The target was the uncharacterized 11.0 kDa protein of the thcB-thcC intergenic region of Rhodococcus erythropolis.

Target sequence: MYRVTIVYNHPADPAAFDEHYSSKHVPLVQQIPSVKRFAAGKCDSLDGNPPSAYALAQLYFESKAEAGQAFASPEGQNAAADVANFASGGVTMLFTDEETVLP

Starting minibinder sequence: SNAIEIFPEFVPPIFKFAKKNGNEEGFKAMFKLLARSLVPSYGMSVSDEDVDDFREVVVEILDDNPDLSDEELAELLKEEAKEFLEEMKKKNQ

In silico complex, binder last:
């Protein structure tokens, strides 16, 4: 499958990030067409220090073409526009043609 | 990931849809996410000004070539994306 990972850097106000993400951003992402799986979570610390990223989200599509169509859609653009409302630390997107090795 | 191939492939249809619907802000938002993803490492700084300058160059190419296919536009944008990436690498040394 084709996976788009959104890496959220540490925001200025983590509590505000969490509330906006769950109450506002998630519903917008849920409207995006052709998303086969959407999962997200905050990064754990293994040593008590802050991890290099605050949170990750994963969007799965059947193909790269479907991911591109989703980004071009009104719903995809609405979700992208909302990122500035909560992700004060910025984001990075990673694109992976994911192969399942162990089902 | 192959961001240098992905960015030019995604941008033309996003621009055409946003222009058709008068959604300049939606295009800017998606462009910013895609353009920042061209820089391969976390912690590298890409300013909003750098992204805005790059967007203006890309929009000019897209507006000047309205009759080209998305595939032909992607080939033009691939060269611009390479130049942007090289400029950002140099600034972050």

All structures were computed, and the effects on binding were predictions drawn from them, with no experimental test.

## Mutant 1: position 36

Lysine in place of Arg36, in the binder's second helix, left predicted affinity essentially unchanged. Neither side chain made a steady target contact, so exchanging one positive residue for another probably had little to disturb. The starting design remained the baseline, the best design so far, on which each mutant was built and against which it was judged.

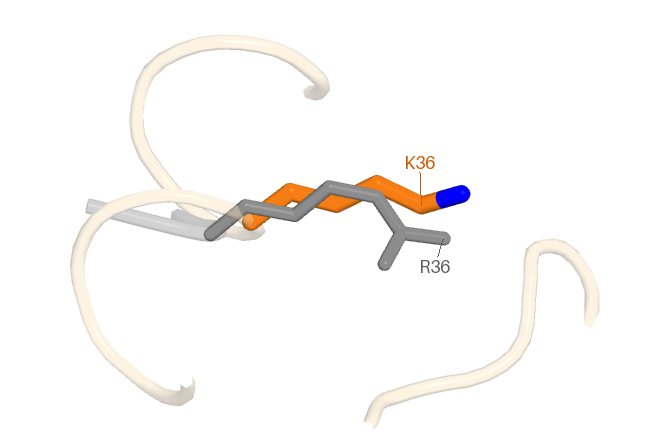
Lysine (orange) in place of binder Arg36 (gray), with no target residue (blue in other close-ups) near enough to draw. These views use one predicted model apiece and draw its polar contacts as dashes; the discussion ignores those that don't recur across predictions.

## Mutant 2: position 2

Serine in place of Asn2, in the binder's opening loop, made no appreciable difference to predicted affinity. Asparagine had lacked a steady partner, while serine grazed target Phe95. Binder Ser41 also gained a hydrogen bond to target Thr92, without evident benefit, and the baseline stood.

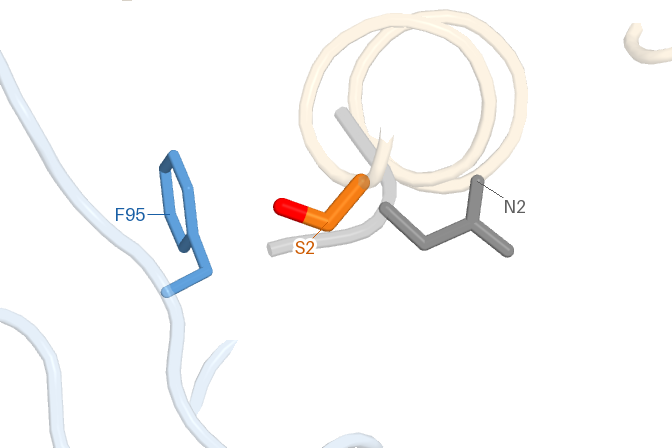
Serine in place of binder Asn2, beside target Phe95.

## Mutant 3: position 1

With methionine in place of Ser1, at the binder's amino terminus, predicted affinity fell slightly. Serine had rested against target Phe95, which the longer methionine only brushed. The binder also shifted, its Phe10, Ile14 and Phe17 each exchanging a target partner. That rearrangement may have explained the small loss, and serine was retained.

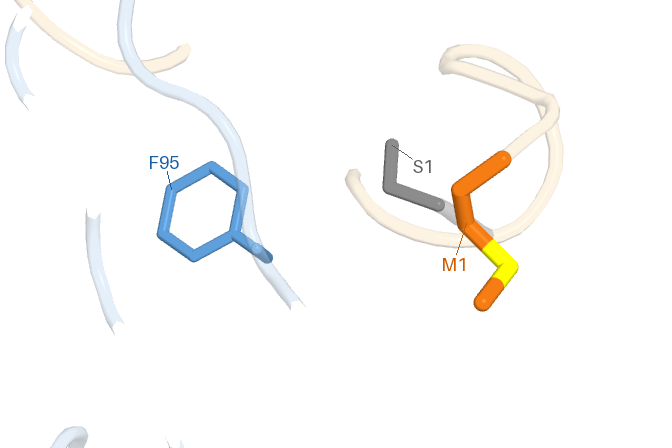
Methionine in place of binder Ser1, near target Phe95.

## Mutant 4: positions 18 and 29

This mutant carried tyrosine in place of Ala18 in the binder's first helix and phenylalanine in place of Ala29 in its second. Predicted affinity fell sharply, and both were discarded. Ala18 had skimmed target Gln77, while Ala29 had fitted against target Ala80 and Ala81. With both aromatic rings present, the binder could not be placed reliably. Crowding was plausible, but this mutant alone could not locate it.

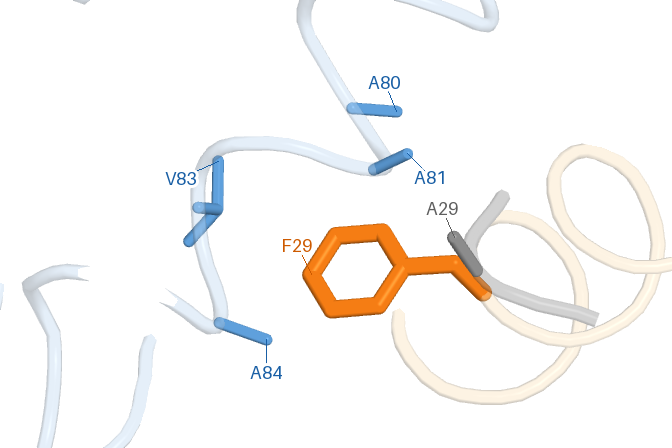
Phenylalanine in place of binder Ala29, with target Ala80, Ala81, Val83 and Ala84.

## Mutant 5: position 29

Phenylalanine in place of binder Ala29, on its own, made predicted affinity fall steeply. Again no dependable binding arrangement emerged, so this substitution sufficed for a large loss without the tyrosine. Alanine's methyl group had sat against the target helix at Ala80 and Ala81, where a ring probably had no room. Alanine stayed.

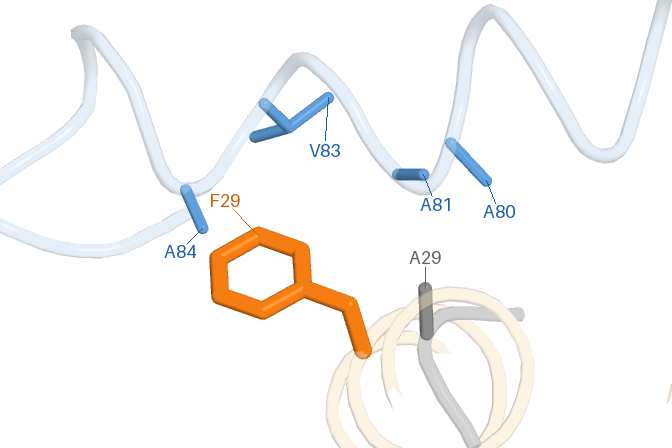
Phenylalanine alone in place of binder Ala29, near target Ala80, Ala81, Val83 and Ala84.

## Mutant 6: position 33

With alanine in place of Leu33, in the binder's second helix, predicted affinity fell. Leucine had spanned target Ala80, Val83 and Met93, a nonpolar patch joining a helix and a strand. The mutant's position on the target was uncertain, but alanine was presumably too short to cover that patch. Leucine was kept.

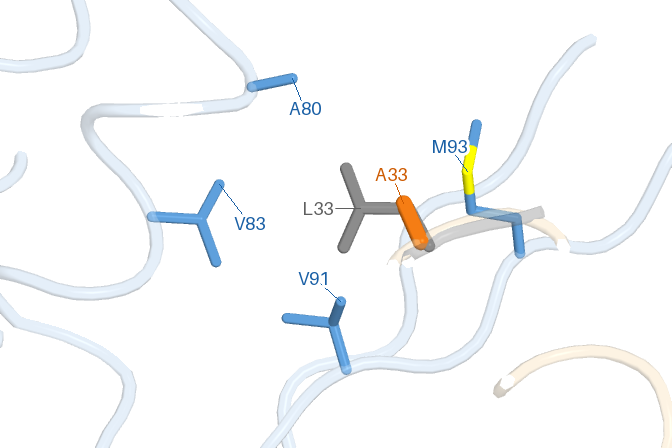
Alanine in place of binder Leu33, with target Ala80, Val83, Val91 and Met93.

## Mutant 7: positions 10 and 29

The binder received isoleucine in place of both Phe10, in its first helix, and Ala29. Predicted affinity fell, leaving the baseline as it was. Phe10 had lain against target Lys64, Gly68, Phe71 and Phe95, whereas the mutant yielded no trustworthy complex. Losing that broad aromatic surface, adding branched bulk at position 29, or both could have been responsible.

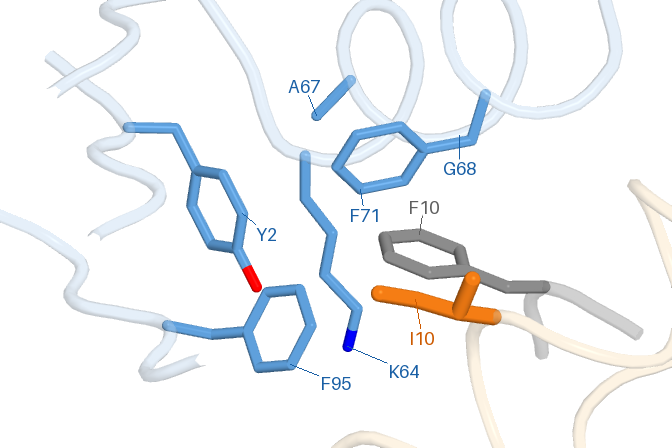
Isoleucine in place of binder Phe10, among target residues including Lys64, Gly68, Phe71 and Phe95.

## Mutant 8: position 13

Glutamate in place of Pro13, in the binder's first helix, brought a fall in predicted affinity and was dropped. Proline had made only glancing contact with target Ala72, and the mutant's placement was unresolved, so contacts did not explain the loss. The new charge or an altered helix shape may have mattered.

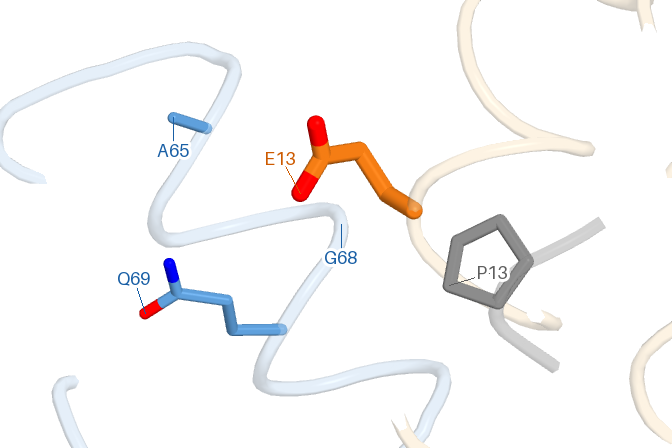
Glutamate in place of binder Pro13, near target Ala65, Gly68 and Gln69.

## Mutant 9: positions 9 and 10

Lysine in place of Glu9 accompanied glutamine in place of Phe10 in the binder's first helix. Predicted affinity fell greatly, and neither was kept. Glu9 had formed a salt bridge with target Lys64, which another lysine would tend to repel. Polar glutamine was also an unlikely match for target Phe71 and Phe95. No convincing arrangement was found, and the two effects could not be separated.

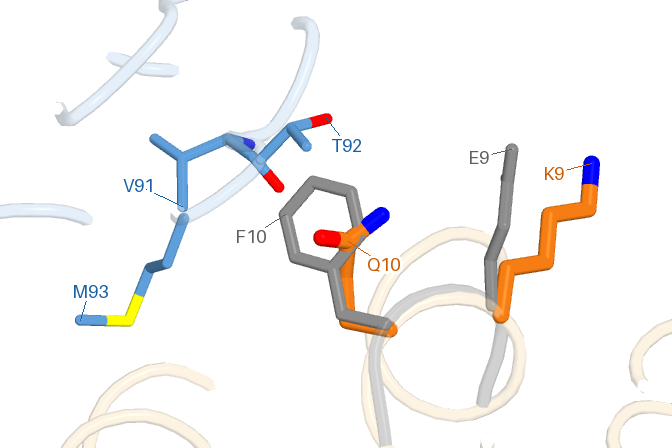
Lysine and glutamine in place of binder Glu9 and Phe10, with the old binder laid onto the new pose beside target Val91, Thr92 and Met93.

## Mutant 10: positions 6 and 30

With methionine in place of Ile6 in the binder's first helix and serine in place of Met30 in its second, predicted affinity fell. Position 6 kept its packing against target Phe95. Met30, however, had nestled against target Phe71 and Ala80, and small, polar serine scarcely reached them or Gln77. Thinner packing there was the likelier cause, although neighboring contacts also changed and neither substitution was tested alone. Both were set aside.

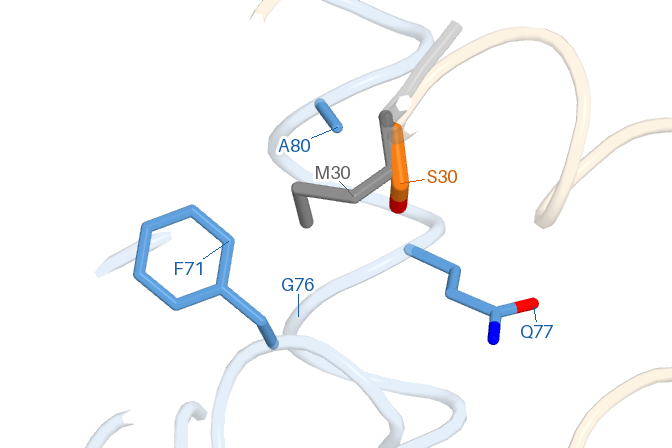
Serine in place of binder Met30, with target Phe71, Gly76, Gln77 and Ala80.

## Mutant 11: position 17

With methionine in place of Phe17, in the binder's first helix, predicted affinity rose sharply, and this mutant became the baseline. The ring had covered target Ala72, Ser73 and Pro74, while methionine packed only against Ala72.

The gains appeared elsewhere. Binder Phe10 reached target Ala67, binder Ile14 met target Gln77, and binder Phe27 formed a backbone hydrogen bond to that glutamine, which lost its bond to binder Asn23. The slimmer, flexible methionine may have let both helices settle more snugly, a reminder to look beyond a residue's own contacts.

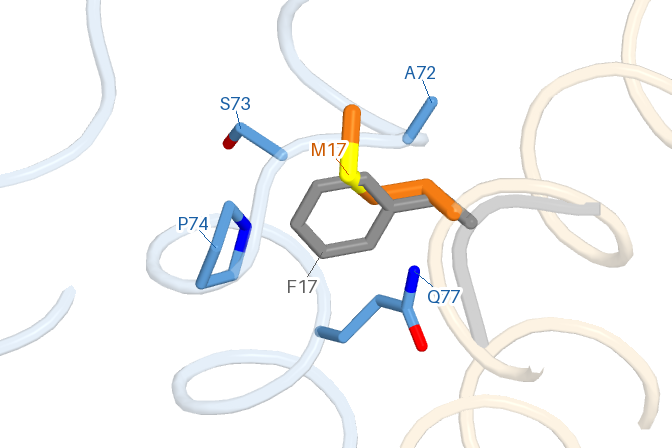
Methionine in place of binder Phe17, with target Ala72, Ser73, Pro74 and Gln77.

## Mutant 12: position 36

Lysine in place of binder Arg36, now alongside Met17, left predicted affinity about level and was not adopted. Arginine had lightly touched target Val91, while lysine had no steady partner. Contacts changed elsewhere, including new hydrogen bonds from binder Ser1 and Tyr42 to the target backbone, but brought no clear advantage.

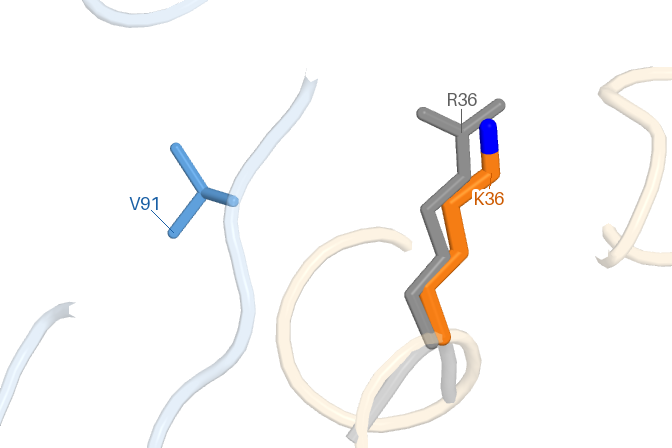
Lysine in place of binder Arg36, near target Val91.

## Mutant 13: positions 25 and 75

This mutant combined lysine in place of Glu25, in the binder's second helix, with alanine in place of Glu75, in its fourth. Predicted affinity rose slightly, and both entered the baseline. Neither glutamate had contacted the target steadily, nor did the new alanine, but Lys25 leaned against target Ala81. Lysine's long hydrocarbon stem may have helped, as may the reduced negative charge; neither substitution could be credited alone.

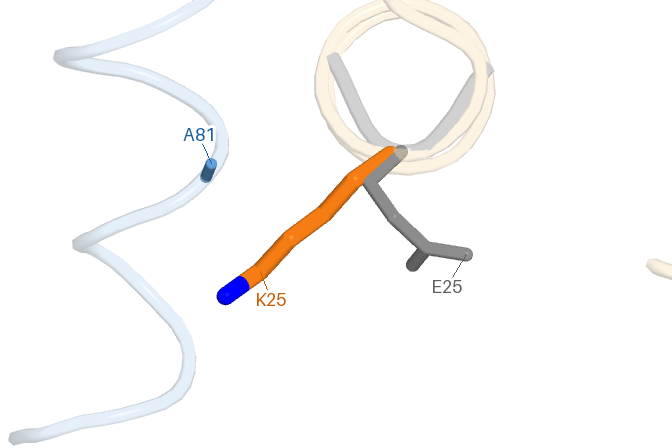
Lysine in place of binder Glu25, beside target Ala81.

## Mutant 14: position 40

Serine in place of Pro40, in the binder's second helix, produced a rise in predicted affinity and was carried forward. Both residues made only marginal contact with target Thr92, so the contacts offered no explanation. Removing proline may have relaxed the helix by restoring a backbone hydrogen-bond donor.

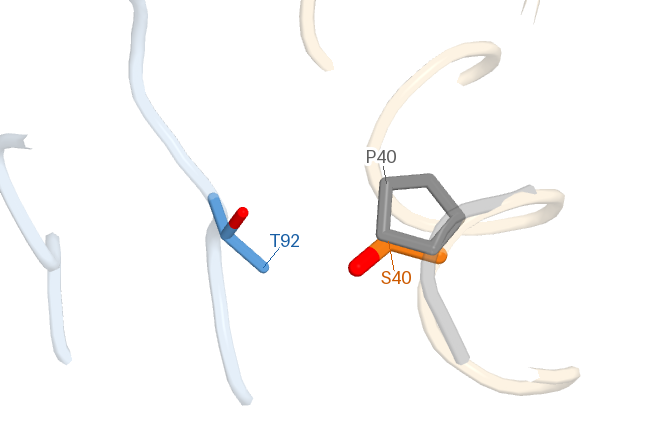
Serine in place of binder Pro40, beside target Thr92.

## What the predictions favored

Mutant 14 was the best design overall, with predicted affinity far above that of the start. It carried Met17, Lys25, Ser40 and Ala75.

Final sequence: SNAIEIFPEFVPPIFKMAKKNGNEKGFKAMFKLLARSLVSSYGMSVSDEDVDDFREVVVEILDDNPDLSDEELAALLKEEAKEFLEEMKKKNQ

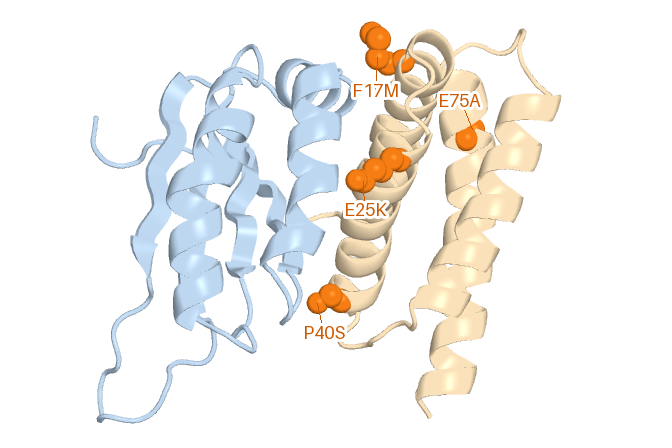
The final complex, with the target pale blue, the binder pale orange and side chains differing from the start as orange spheres.

The predictions favored a largely nonpolar face spread across two binder helices. In the confidently modeled final complex, the binder's aromatic Phe10 and hydrophobic Ile6, Ile14, Met30, Leu33 and Leu34 covered a target surface built around Phe71, Ala80, Met93 and Phe95. Polar links completed it: a salt bridge from binder Glu9 to target Lys64, backbone hydrogen bonds from binder Ile14 and Phe27 to target Gln77, and a hydrogen bond from binder Ser37 to the backbone of target Met93.

Single substitutions gave the firmest guidance for the binder, favoring flexible methionine over phenylalanine at 17, small alanine at 29, larger leucine at 33 and serine over proline at 40. Paired substitutions suggested, less certainly, an acid at 9, an aromatic ring at 10, lysine at 25 and a long nonpolar chain at 30. The predictions argued against bulk at 29, glutamate at 13 and, mildly, methionine at 1, and against making the central hydrophobic residues smaller or polar.